# Minibinder design against a Bradyrhizobium response regulator

Target response regulator: MMTQASMSESHELADPTDRSPDDKVAPAADEPNDHVDQSRAVLIVEDDFLIAMQAEAALLDAGFRVTGIATTAEEALTMAREQKPALAIMDIRLAGRRDGVEAAGDLFRELGLRCVFATAHDDLLTRTRAEPFAPLGWLSKPYTMASLTSVVRAALTRPA

Starting 72-residue binder: MSAAERVIDFVAEIMGFSEEEKEVFAAIVSDFIRKYPGEADEYLERIKRRLAREIKVDPVRIIRRALRYASQ

Predicted complex (target, then binder):
Amino acid sequence: MMTQASMSESHELADPTDRSPDDKVAPAADEPNDHVDQSRAVLIVEDDFLIAMQAEAALLDAGFRVTGIATTAEEALTMAREQKPALAIMDIRLAGRRDGVEAAGDLFRELGLRCVFATAHDDLLTRTRAEPFAPLGWLSKPYTMASLTSVVRAALTRPA
Amino acid sequence: MSAAERVIDFVAEIMGFSEEEKEVFAAIVSDFIRKYPGEADEYLERIKRRLAREIKVDPVRIIRRALRYASQ
Repeated sequence: MMTQASMSESHELADPTDRSPDDKVAPAADEPNDHVDQSRAVLIVEDDFLIAMQAEAALLDAGFRVTGIATTAEEALTMAREQKPALAIMDIRLAGRRDGVEAAGDLFRELGLRCVFATAHDDLLTRTRAEPFAPLGWLSKPYTMASLTSVVRAALTRPA
Repeated sequence: MSAAERVIDFVAEIMGFSEEEKEVFAAIVSDFIRKYPGEADEYLERIKRRLAREIKVDPVRIIRRALRYASQ
């Protein structure tokens, strides 16, 4: 019955023998759900006080956890190192000298952390600058609570 | 005046919110406290800590005066 890769050593199904028994037997599921808290943890990087509060409220209402609110690229990196969120909501314009694309680059290179970008000035140059850092999505400001939570949910629940 | 109302007034004053901005902020705070009443005190403390990060010139002195005012 279970003839898919569970017993096939040849990996004709794109190497599904990775299904070989794991030393750590997780309860029933093939993919261990290590901890739901961290898989739903979001860092907000936004220098506008009210916009950040609204985003936090929307994410909390949607069942996500918010690890913090950073206003500069430096704060974002510091908080991400400490809290290890699953993603960051990254405004392109930030306080300080460095913008959100530069911050996202630091997060990606140092931590493998990817971002959903938020911008009022969505242009081709900005998207091109961000592409090397594997953006999870884009939000045009002003964004709705529904669009924010929808993009975040999509980014966290599907690899593609 | 409740603790939440004092924090709302204080943040709006320090940040220079317009009347409309203060109304939006008040709605966010009130809605959180209504939905999560057991977390209200910690939430208000987080807001105060965030305000402290926003203040760049002599923030400790200003915040202490403001916190004493807000706690009356």

The site centred on the target's helical residues Phe49, Leu50 and Met53, with Gln54, Glu56, Leu60, Asp61, Glu75 and loop residue Ile69 around them. All structures and outcomes came from computation rather than experiment. Each step made replacements in the incumbent, the best binder so far, and was compared with it.

## 1. F32A+R50Y+L51F

Predicted binding was much weaker, and no reliable complex emerged. Binder Phe32 had rested on target Leu60, while Arg50 lay against target Phe49 and Ile69 and hydrogen-bonded to the Phe49 backbone. Alanine offers less surface, and new rings at 50 and 51 may have crowded the interface.

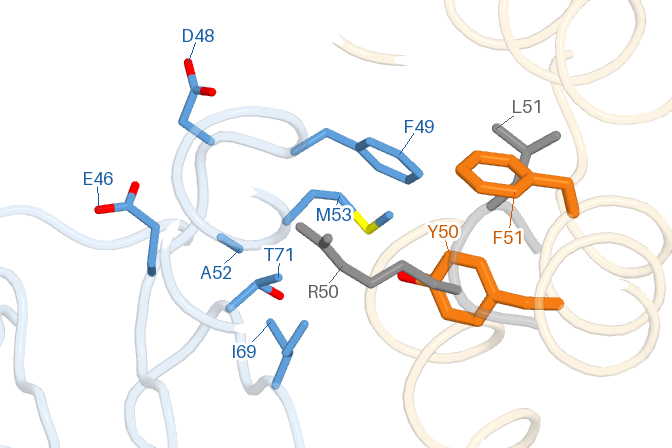
R50Y+L51F overlaid on the incumbent's pose near target Phe49 and Ile69, with old side chains gray, new ones orange and target residues blue. The close-ups each come from a single predicted structure, whose polar contacts are dashed; the text counts only contacts that most of the models share.

## 2. F32W+R50Q

This pair was predicted to impair binding severely. Binder Trp32 still met target Leu60, and Gln50 met target Phe49 and Ile69, but the backbone hydrogen bond disappeared and the binder shifted. Either replacement could have been responsible.

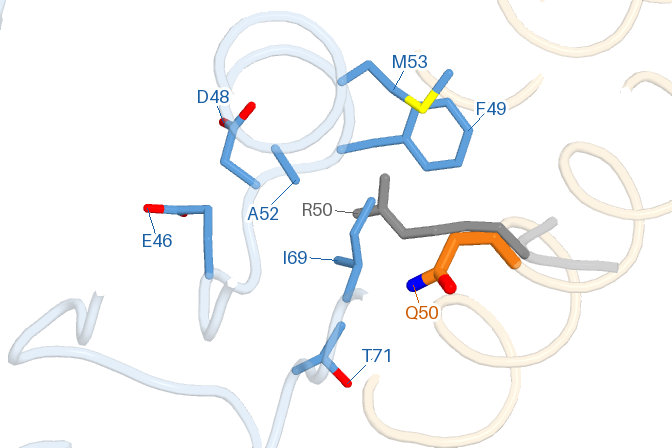
R50Q near target Phe49, Met53 and Ile69.

## 3. F25L+K35E+E54R

Predicted binding was far weaker, with the binder's placement uncertain. Its Phe25 had covered target Phe49, Leu50 and Met53, and its Glu54 had touched Phe49. Leucine probably covered less, while K35E put a like charge where lysine had formed a salt bridge with target Asp61.

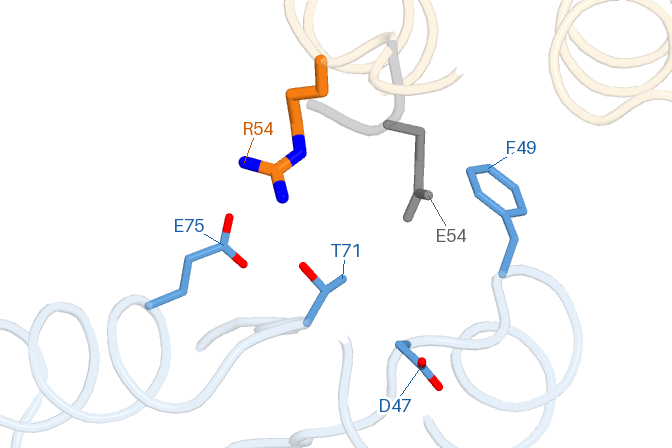
E54R overlaid on the incumbent's pose near target Asp47, Phe49 and Glu75.

## 4. V24H+R50M

These replacements were predicted to impair binding greatly, and the binder moved. Its His24 only grazed target Gln54, where valine had packed. Met50 added target Met53 to its Phe49 and Ile69 contacts, but its side chain cannot donate arginine's hydrogen bond.

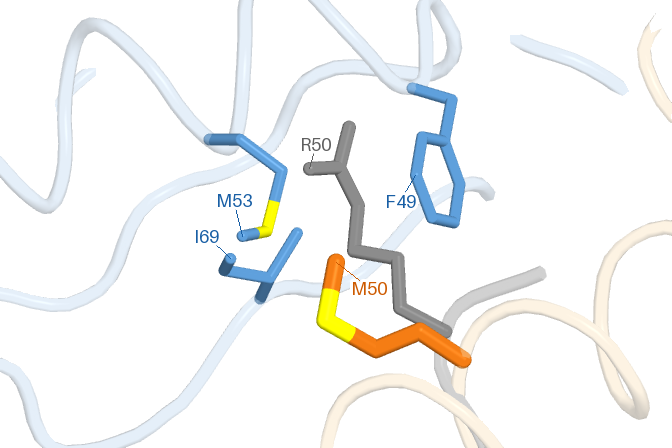
R50M near target Phe49, Met53 and Ile69, with the old binder overlaid on the new pose.

## 5. M15F+F17I+L51H

Predicted binding became much weaker, leaving no dependable model. Binder Met15 had lain against target Phe49 and Phe17 against target Leu50, with Leu51 just reaching Phe49. Reshaping all three may have spoiled the hydrophobic fit.

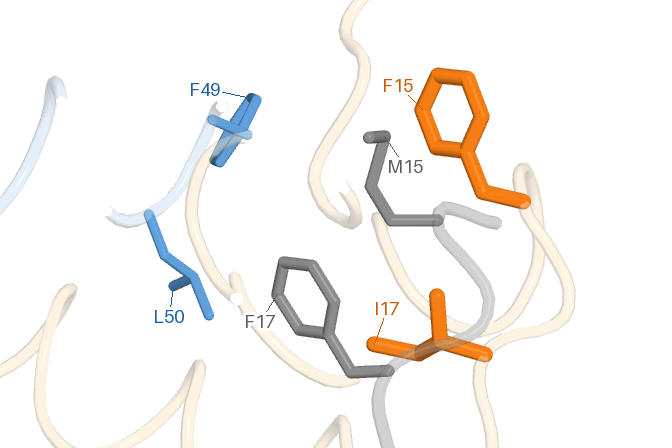
M15F+F17I overlaid on the incumbent's pose beside target Phe49 and Leu50.

## 6. F32D+R50K

The prediction was for far weaker binding, without a settled arrangement. Aspartate at binder position 32 is a poor partner for target Leu60 and might be repelled by the site's acidic residues. Lys50 kept the charge but lacked the guanidinium group of arginine, which had hydrogen-bonded to target Phe49's backbone.

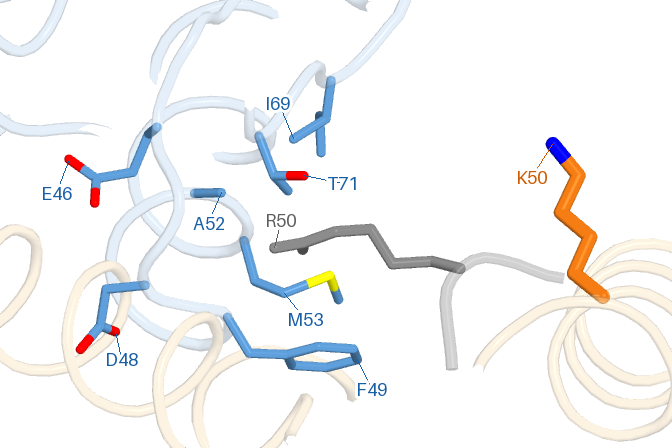
R50K overlaid on the incumbent's pose near target Asp48, Phe49 and Ile69.

## 7. M15L+E54T

Predicted binding was stronger, and this variant became the incumbent. Binder Leu15 packed against target Phe49 as methionine had, while Thr54 touched that ring more lightly than glutamate. The contacts did not explain the gain, though removing a negative charge near an acidic surface may have helped.

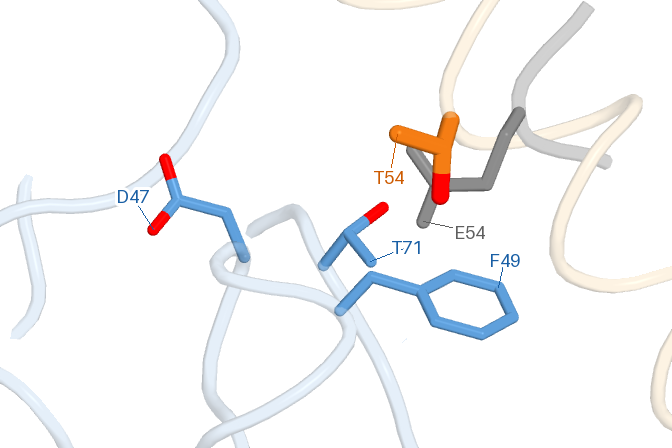
E54T near target Asp47, Phe49 and Thr71.

## 8. K35N+R46Y+I47W

This combination was predicted to impair binding heavily and could not be placed reliably. It removed the binder charges that had paired with target Asp61 (Lys35) and Glu56 (Arg46). Tryptophan may also have been too large where binder Ile47 had met target Phe49 and Met53.

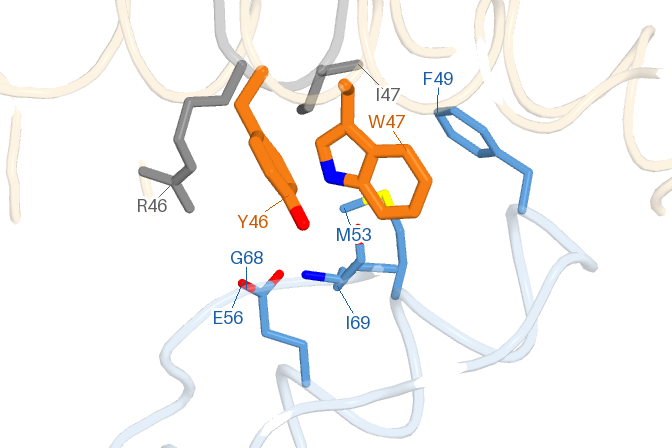
R46Y+I47W overlaid on the incumbent's pose near target Phe49, Met53 and Glu56.

## 9. V24N+F25V+R61K

Much weaker binding was predicted, with no trustworthy complex. Binder Val24, against target Gln54, became polar, and valine at 25 probably could not span target Phe49, Leu50 and Met53. Binder Arg61 had only skimmed target Asp47.

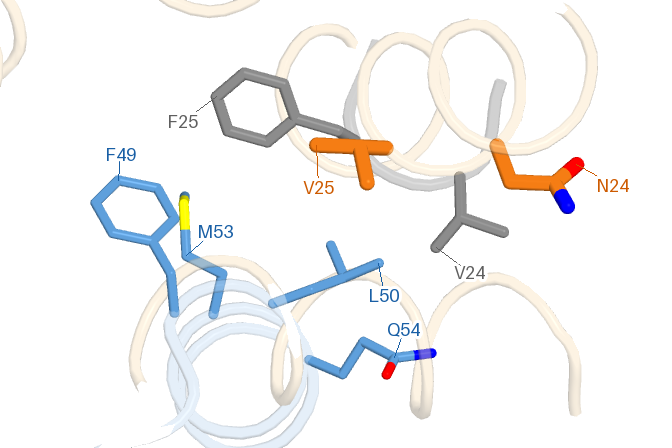
V24N+F25V overlaid on the incumbent's pose near target Phe49, Leu50, Met53 and Gln54.

## 10. E21Y+I47Q

Predicted binding was again far weaker, and the orientation was unresolved. Binder Glu21 had leaned on target Leu50, and Ile47 on target Phe49 and Met53. A bulky ring at the first position or a polar amide at the second could have disrupted that packing.

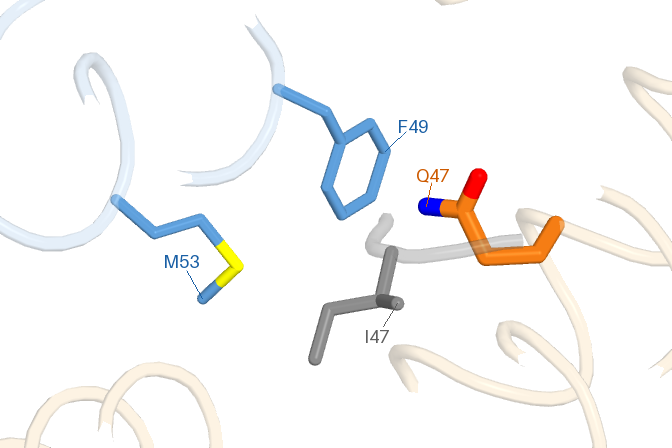
I47Q overlaid on the incumbent's pose beside target Phe49 and Met53.

## 11. L15Y+I47L+R50V

These changes were predicted to impair binding sharply, yielding no credible pose. All three binder positions had contacted target Phe49, so its surroundings were reshaped at once. Valine at 50 also could not supply the side-chain hydrogen bond to the target backbone.

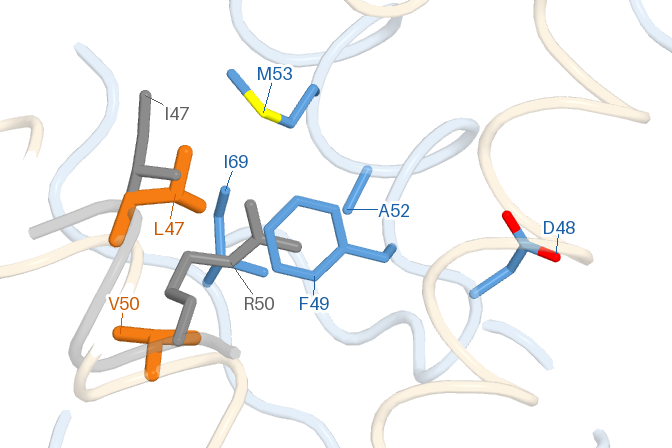
I47L+R50V overlaid on the incumbent's pose near target Phe49, Met53 and Ile69.

## 12. I28V+R50Q+V57A

This set was predicted to improve binding and was carried forward. Binder Gln50 still packed against target Phe49 and Ile69, but its hydrogen bond went to the backbone of Ile69 instead of Phe49. Val28 kept target Gln54 and lost Met53, while Ala57 only brushed the target's Thr72 and Ala95, where valine had packed. Elsewhere, binder Thr54 settled against Phe49, and Arg53 lost its salt bridge with target Glu75.

Smaller side chains may have let the binder seat differently, though no single replacement could be credited. Gln50 had made no such hydrogen bond in step 2, so its value probably depended on context.

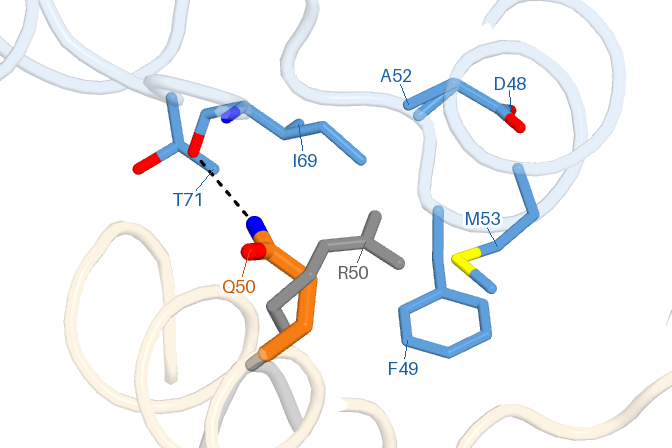
R50Q near target Phe49, Ile69 and Thr71.

## 13. L15I+Y43G

Predicted binding was much weaker, with no well-defined complex. Binder Leu15 had met target Phe49, and Tyr43 had met target Met53. Glycine removed that ring and may have destabilized the third helix, while isoleucine changed the shape presented to Phe49.

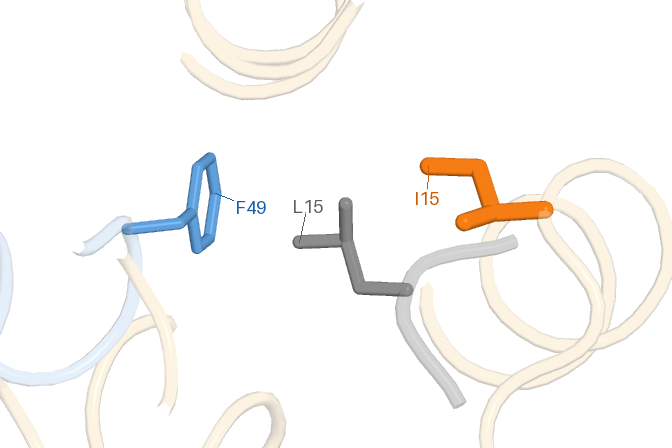
L15I overlaid on the incumbent's pose beside target Phe49.

## 14. S30F+F32R+I47V

Predicted binding was essentially unchanged, and the incumbent stayed. Binder position 30 made no lasting target contact before or after. Arg32 only grazed target Glu56 and Leu60, and Val47 only grazed target Phe49 and Met53. Arginine's charge may have offset the lighter packing at this acidic edge.

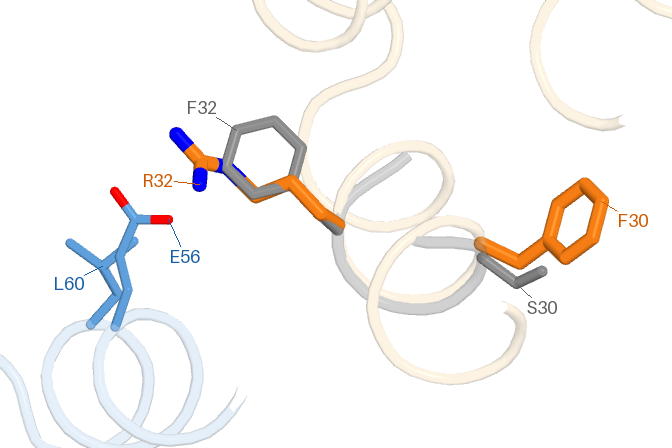
S30F+F32R with target Glu56 and Leu60.

## 15. L15K+I47L+L51D

This trio was predicted to impair binding drastically, and placement was unreliable. It put charges at binder positions 15 and 51, both beside target Phe49, where burying them would probably be costly. It also altered the branching at 47, against target Met53.

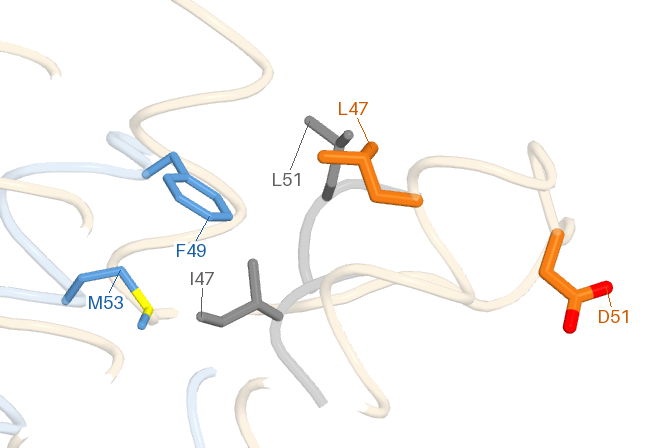
I47L+L51D overlaid on the incumbent's pose beside target Phe49 and Met53.

## 16. E19R+R61K

Predicted binding stayed about the same, so neither replacement was kept. Binder position 19 remained without a steady target contact, and Lys61 lost arginine's faint touch on target Asp47. This tolerance suggested that step 9's loss arose at positions 24 or 25.

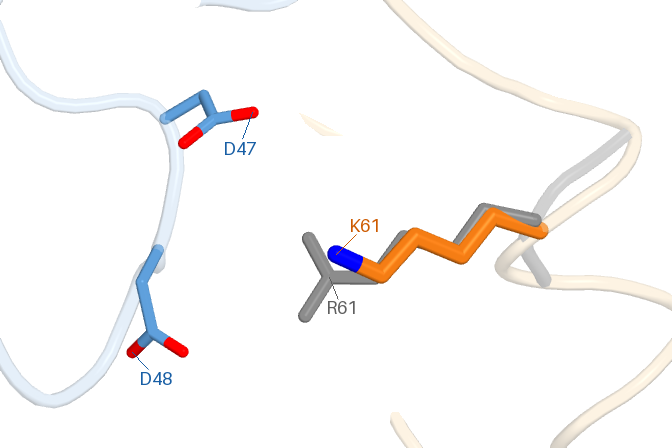
R61K near target Asp47 and Asp48.

## The best design and what the target favors

The best design came from step 12 and carried M15L+I28V+R50Q+E54T+V57A. Its modelled interface was confident, and its predicted binding was much stronger than the starting binder's.

Final sequence: MSAAERVIDFVAEILGFSEEEKEVFAAVVSDFIRKYPGEADEYLERIKRQLARTIKADPVRIIRRALRYASQ

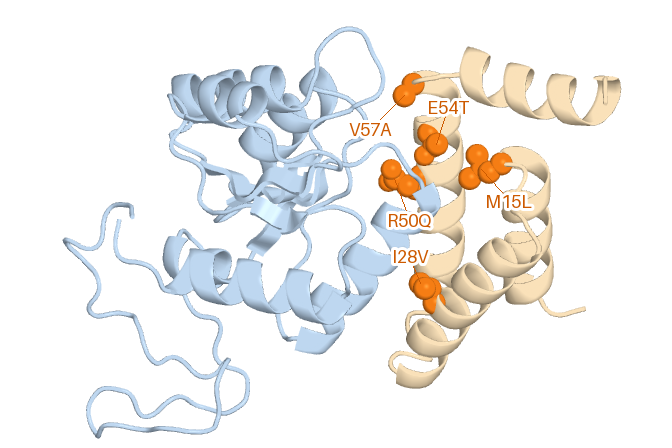
The final complex, with the target pale blue, the binder pale orange and side chains that differ from the start as orange spheres.

The predictions favored a close hydrophobic fit over target Phe49, Leu50 and Met53, supplied by binder Val11, Leu15, Phe17, Val24, Phe25, Tyr43 and Ile47. They also favored a binder side chain at 50 that both packed and hydrogen-bonded to the target backbone, finally glutamine, alongside compact residues at 28, 54 and 57. At the acidic rim, binder Lys35 and Arg46 paired with target Asp61 and Glu56. Binder position 32 accepted phenylalanine or, in one combination, arginine.

Because replacements always came in groups, the cautions apply to combinations. The predictions disfavored those that added aromatic bulk or buried charge around target Phe49, shrank binder Phe25 or Tyr43, removed the rim salt bridges, or left position 50 without its hydrogen bond.